Side-chain substitutions in a nanobody designed against ribosomal protein uS15

The target was uS15 from Roseiflexus castenholzii, a protein of the small ribosomal subunit. The site combined a helical surface, bearing both charged and hydrophobic side chains, with the C-terminal tail.

Target sequence: MALEKDEKTAIITDYQIHSSDTGSPQVQVALLTERINGLIEHLKVHPHDHHSRRGLLKLVGRRRRLLAYLASKDKDAYRKLIDSLGLRR

Starting nanobody (VHH): QVQLVESGGGLVQPGGSLRLSCAASGFIFSINFMNWVRQPPGKGLEWVSAIAAYSGNKYYADSVEGRFTIIRDNDKKMVYLQMTSLKTEDTAVYYCARVVFDDDDPTKWTIVPEGQGTQVTVSS

Computed backbone of the complex, before any changes:
């Protein structure tokens, strides 16, 4: 499932480092996490939707790479982000 | 820092009603699955109810279905548990809890109670 426009705006606002921040790793991970959580819910109802399952795995991989980048640059920011998103490694 | 603060418990007679509240802060509430779990006296944690983050779908343990209602308010970052037709076996400490997912494997998750809980005692 795709994010609603208003949901994307709320996530961007909550995680902006500055007013122009629409592409930071934190914002990108937050947006990916909302999409991932929506796909997790979808697949509970539609467990044989292999296209959505493949999409889920792609998004998880992209989020993992961004989280690894953030962890290498700022471990405290990484820890705060995963905690606020309800994630663990 | 993540905080979950439960309230609204008390002593009620069988057949009575209570509404539990959970105030959340320190995490992005709107994207987290939220749960109620309970710990009856001398027993381990027992799952009671869940509400999905995206769909808003509500789920209940068989023992409470039809009697309890879970409600979320994303604007206020609150979860509620409306309990009716209470029975003595509903006596427990009730915790709200979020789901924490593994960042690599979406099939791995845990329910994490993080507050002090609120005591519900159903006794005549």
């Amino acid at each position: 499932m795709a994010l609603e426009k208003d949901e994307k705006t709320a996530i961007i606002t909550d995680y902006q480092i500055h007013s122009s921040d629409t592409g930071s790793p934190q914002v990108q991970v937050a947006l990916l996490t909302e999409r991932i959580n929506g796909l997790i819910e979808h697949l509970k109802v539609h467990p044989h939707d292999h296209h959505s399952r493949r999409g889920l795995l792609k998004l998880v991989g992209r989020r993992r790479r961004l989280l690894a980048y953030l962890a290498s640059k700022d471990k405290d920011a990484y820890r705060k982000l995963i905690d606020s998103l309800g994630l663990r490694r | 820092q993540v905080q979950l603060v439960e309230s609204g418990g008390g002593l009620v007679q069988p057949g009575g009603s209570l509404r539990l509240s959970c105030a959340a802060s320190g995490f992005i509430f709107s994207i987290n699955f939220m749960n109620w779990v309970r710990q009856p006296p001398g027993k381990g944690l027992e799952w009671v109810s869940a509400i999905a983050a995206y769909s808003g779908n509500k789920y209940y343990a068989d023992s409470v279905e039809g009697r309890f209602t879970i409600i979320r308010d994303n604007d206020k970052k609150m979860v509620y548990l409306q309990m009716t037709s209470l029975k003595t076996e509903d006596t427990a400490v009730y915790y709200c809890a979020r789901v924490v997912f593994d960042d690599d494997d979406p099939t791995k998750w845990t329910i994490v109670p993080e507050g002090q809980g609120t005591q519900v005692t159903v006794s005549s």

All structures and binding changes described here were computed from predicted interfaces, and none was measured. Residues are numbered sequentially along each chain, without an antibody numbering scheme.

In the starting model, binder Phe101 and Asp103 made backbone hydrogen bonds with the target's tail. Binder Ile28 and Arg98 bonded to the helix end just before it, while Phe33, Tyr54 and Ser55 gathered around target Glu41. Each variant was made from the baseline, meaning the best design so far, beginning with this one.

The variant Ile31Lys/Phe33Leu/Tyr54Ile/Phe101Gln was predicted to bind more weakly. The original residues had touched target Glu34, Glu41, Gly38 and Ile40, respectively. Removing so much packing may have been costly, but the variant could not be placed reliably, and no single substitution could be blamed.

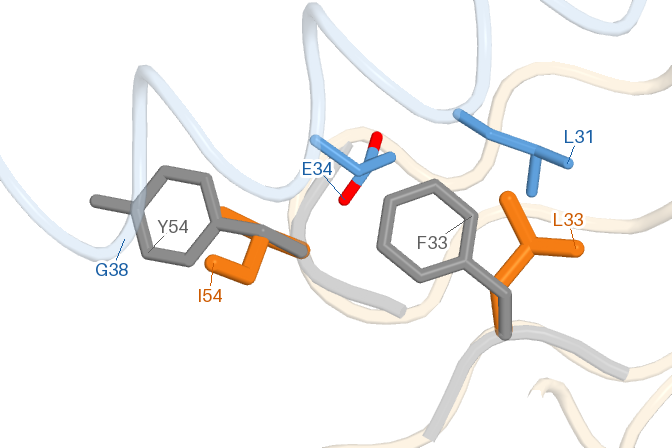
Tyr54Ile and Phe33Leu near target Leu31, Glu34 and Gly38, with the old binder overlaid on the new pose, old side chains gray, new ones orange and target residues blue. Each close-up shows one of several predicted models, with close polar atoms joined by dashes; the discussion ignores those that don't recur across predictions.

Ile28Val left predicted affinity about the same. Valine, one carbon smaller, still lay against target Tyr15 and Leu85 and kept the backbone hydrogen bond with Ser84. The bonds around target Glu41 were rearranged, and the baseline stayed as it was.

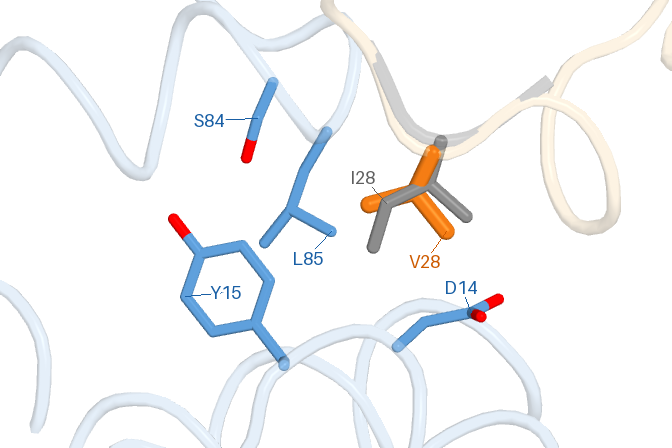
Ile28Val beside target Tyr15, Ser84 and Leu85.

With Phe101Trp, predicted affinity was lower. Phenylalanine had rested on target Ile40 while its backbone paired with Gly86 and Arg88. The larger indole may not have fitted there, although the model gave no dependable pose to confirm this.

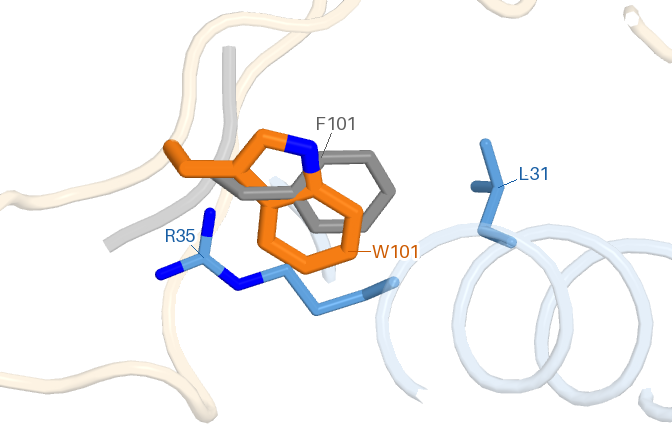
Phe101Trp in overlay, with target Leu31 and Arg35.

Phe27Gln/Arg98Tyr was predicted to bind about as well as the baseline and was not kept. Gln27 only grazed target Ser84, where phenylalanine had packed, and Tyr98 lost arginine's hydrogen bond to the target Asp83 backbone. The binder adopted a different pose, which may have offset these losses.

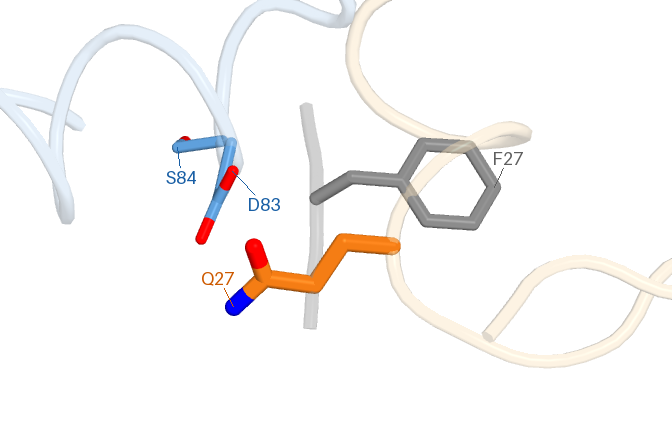
Phe27Gln beside target Asp83 and Ser84.

Ile31Thr/Phe33His was predicted to bind worse. Isoleucine had covered target Thr33 and Glu34, and phenylalanine had leaned on Glu41. Smaller, more polar replacements may have covered this helix less well, but their placement was uncertain.

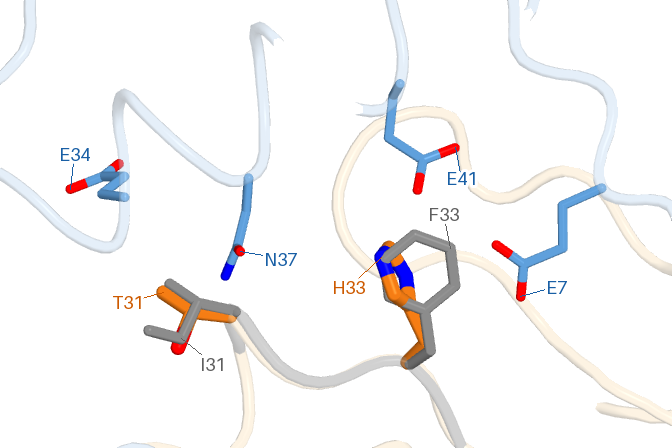
Ile31Thr and Phe33His in overlay, with target Glu34, Asn37 and Glu41.

For Asp103Phe/Thr110Trp, predicted affinity was lower. Binder Asp103 had sat among target Leu67, Arg88 and Arg89, and Thr110 had hydrogen-bonded to Arg88. No trustworthy pose emerged, so crowding of the tail by the aromatic side chains was only a possible explanation.

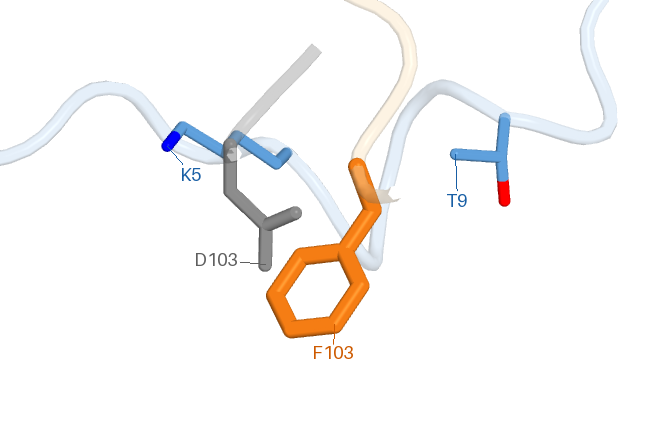
Asp103Phe in overlay, with target Lys5 and Thr9.

Asn32Tyr/Tyr54Leu/Phe101Ala/Trp109Gln was predicted to bind more weakly. Binder Asn32 and Trp109 had been peripheral, whereas Tyr54 had bonded to the target Ala2 backbone and Phe101 had contacted Ile40. Leucine lacks a hydroxyl and alanine offers little packing, but with the new pose unresolved, the cause remained open.

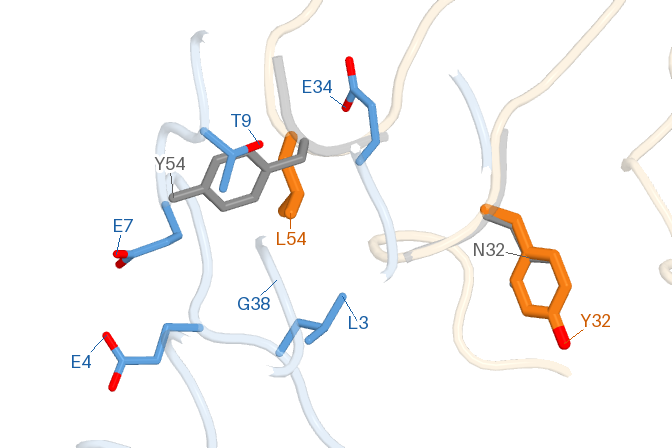
Tyr54Leu and Asn32Tyr in overlay, with target Leu3, Glu7, Glu34 and Gly38.

Tyr54Arg made little difference to predicted affinity and was not carried forward. Arginine kept the bond to the target Ala2 backbone and formed salt bridges with Glu7 and Glu34. Meanwhile, binder Phe33, Ala53 and Ser55 lost contacts with target Glu41, so gains and losses may have cancelled.

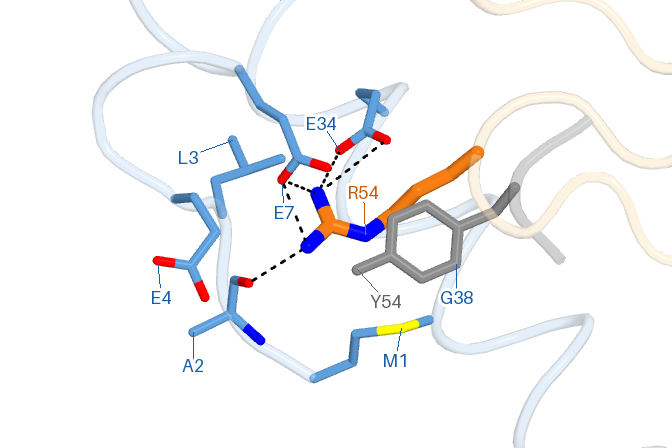
Tyr54Arg among target Met1, Ala2, Glu7 and Glu34.

Arg98His/Pro106Tyr was predicted to bind worse. Arginine had reached the target Asp83 backbone, and proline had nestled against Ile40, Leu56 and Val60. Histidine has less reach, and tyrosine is bulkier than proline and restrains a loop less. Either change could have mattered, and the modelled complex was too uncertain to say.

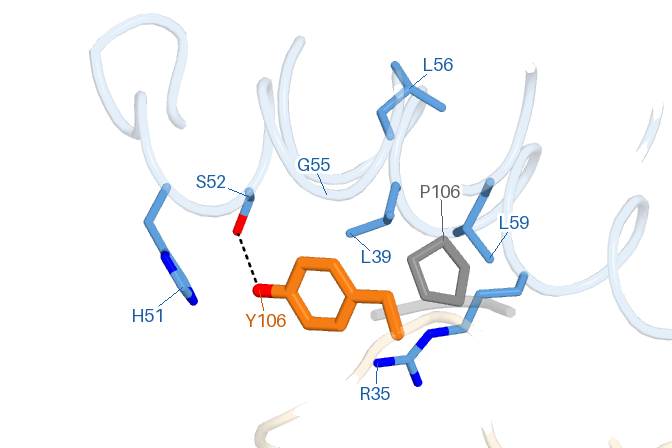
Pro106Tyr in overlay, with target Leu39, His51, Leu56 and Leu59.

Phe33Glu was predicted to bind far more tightly and became the baseline. Phenylalanine had packed against target Glu41, whereas glutamate formed a salt bridge with Lys44, one helical turn along. That charge pairing plausibly explained the gain, which came despite lost hydrogen bonds from binder Ser55 to Glu41 and from Thr110 to Arg88. A position beside an acidic residue can thus suit another acid when a lysine is within reach.

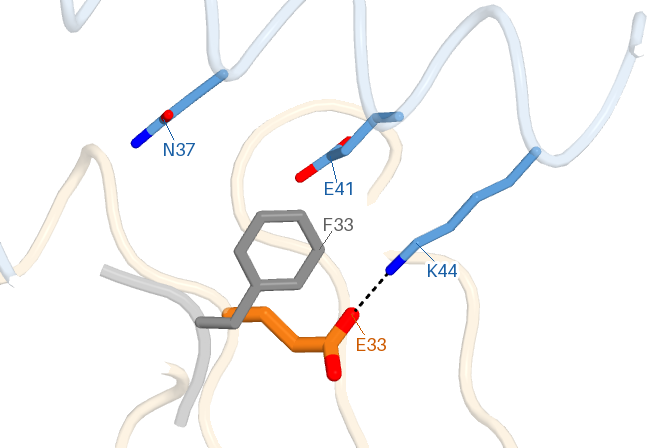
Phe33Glu beside target Asn37, Glu41 and Lys44.

With Phe101Ile/Asp103Ile, predicted affinity was higher, and both substitutions were kept. Ile101 preserved the contact with target Ile40, and both positions retained their backbone hydrogen bonds. Ile103 additionally reached target Ile82 and Leu87. An aliphatic side chain probably suited those hydrophobic neighbours better than aspartate, which is costly to shield from water, although neither substitution was tested alone.

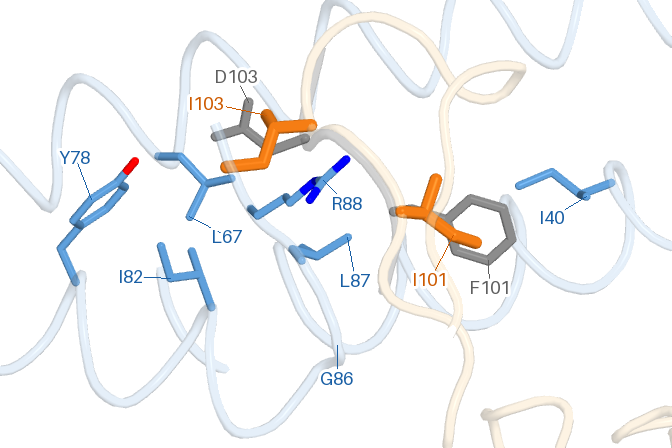
Asp103Ile and Phe101Ile with target Ile40, Leu67, Ile82, Leu87 and Arg88.

Thr110Ser left predicted affinity essentially unchanged, so threonine stayed. In this baseline it had packed against target Arg88, and serine hydrogen-bonded to that residue instead, apparently an even trade. Elsewhere, binder Ile28 and Ile31 gained contact with target Tyr15, while binder Asp75 approached the similarly charged Glu7.

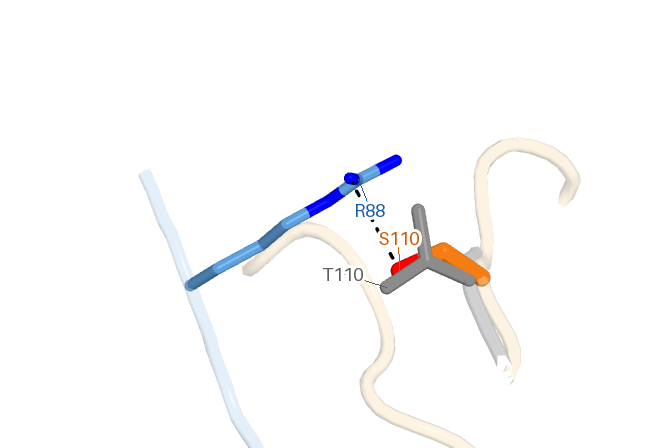
Thr110Ser in overlay, with target Arg88.

Ile28Tyr was predicted to bind slightly better and was carried forward. Tyrosine kept the backbone bond with target Ser84 and the contact with Leu85, and added packing against Ser84. Binder Ile31 slipped off Leu85 and Tyr54 off Glu34, perhaps limiting the benefit.

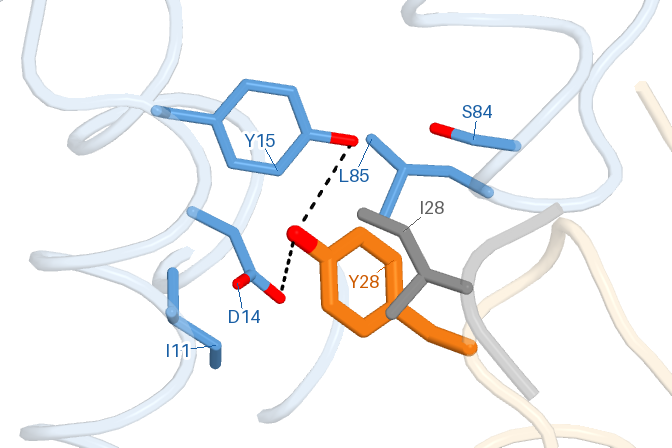
Ile28Tyr beside target Tyr15, Ser84 and Leu85.

Tyr28Val/Asn32Ile/Glu33Trp/Asn57Ile was predicted to bind more tightly and became the baseline. Trp33 gave up the salt bridge but lay against target Glu41 and Lys44 and hydrogen-bonded to Glu41, as an indole can and a phenyl ring cannot. Val28 kept the backbone bond with target Ser84, while Ile32 and Ile57 remained marginal. Binder Tyr54 regained packing against Glu34, and Ser55 a bond to Glu41. Tryptophan was a plausible contributor, but its effect was not isolated.

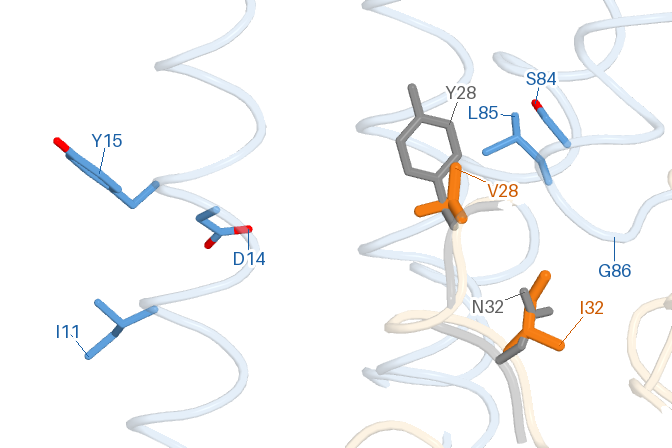
Tyr28Val and Asn32Ile with target Tyr15, Ser84, Leu85 and Gly86.

For Ile32Gln/Lys108Glu, predicted affinity was lower. Gln32 gained a hydrogen bond to the target Leu85 backbone, and binder position 108 only brushed Arg88 with either charge. Binder Ile103 lost its packing against Arg89, but other contacts appeared, and the changes did not clearly explain the result.

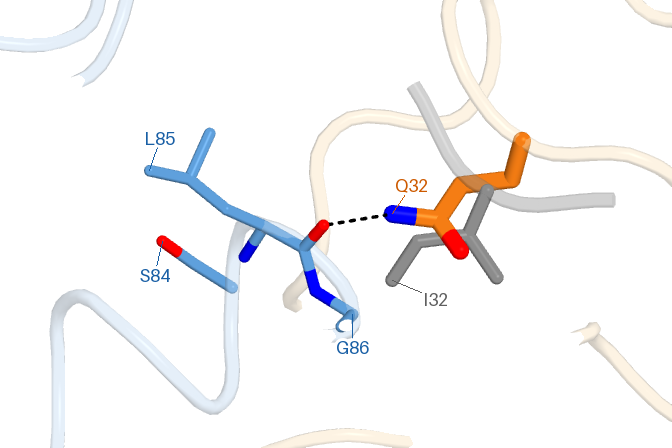
Ile32Gln beside target Ser84, Leu85 and Gly86.

Arg98Leu was predicted to bind far more weakly. Leucine could not replace the hydrogen bond to the target Asp83 backbone. The pose shifted, and binder Phe27 and Val28 lost their hold on target Ser84 and Leu85. Arginine probably helped secure this particular pose, although the earlier variant containing Tyr98 had managed without it in a different one.

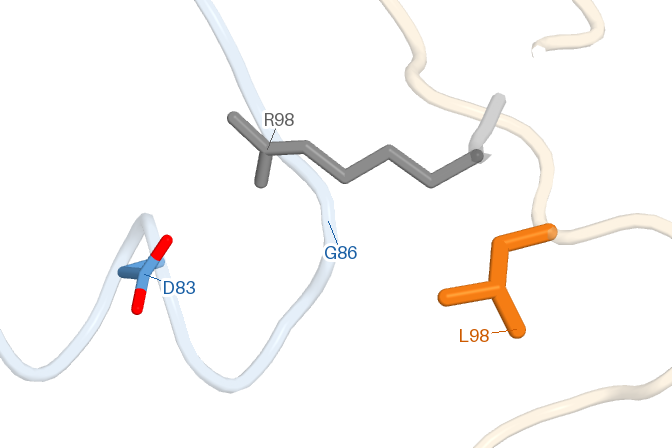
Arg98Leu with target Asp83 and Gly86.

The best design overall carried Ile28Val/Asn32Ile/Phe33Trp/Asn57Ile/Phe101Ile/Asp103Ile. It was predicted to bind far more tightly than the starting nanobody, and its interface was modelled with confidence.

Final sequence: QVQLVESGGGLVQPGGSLRLSCAASGFVFSIIWMNWVRQPPGKGLEWVSAIAAYSGIKYYADSVEGRFTIIRDNDKKMVYLQMTSLKTEDTAVYYCARVVIDIDDPTKWTIVPEGQGTQVTVSS

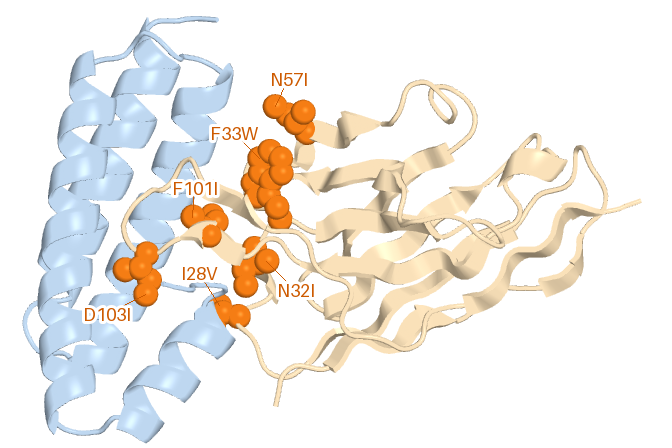
The whole final complex, with the target pale blue, the binder pale orange and side chains that differ from the start as orange spheres.

Against this target, the predictions favored a binder whose backbone at positions 101 and 103 paired with target Gly86 and Arg88. Isoleucines suited these positions together, with Ile103 reaching target Leu67, Ile82 and Leu87. In the final model, binder Val100 also lay along the tail, Asp104 formed salt bridges with Arg64 and Arg89, and Pro106 covered Ile40 and Leu56. At the helix end, the predictions favored keeping binder Arg98, while position 28 accepted isoleucine, valine or tyrosine, each preserving the backbone bond with target Ser84.

On the helix bearing target Glu41 and Lys44, the favored designs had glutamate at binder position 33 for a salt bridge, or tryptophan for packing and a hydrogen bond, with Ile31 and Tyr54 alongside. The predictions argued most directly against leucine at binder position 98 and tryptophan at 101. Aromatics at 103, 106 and 110 and polar residues at 31 also warranted caution, although they were tried only in combinations.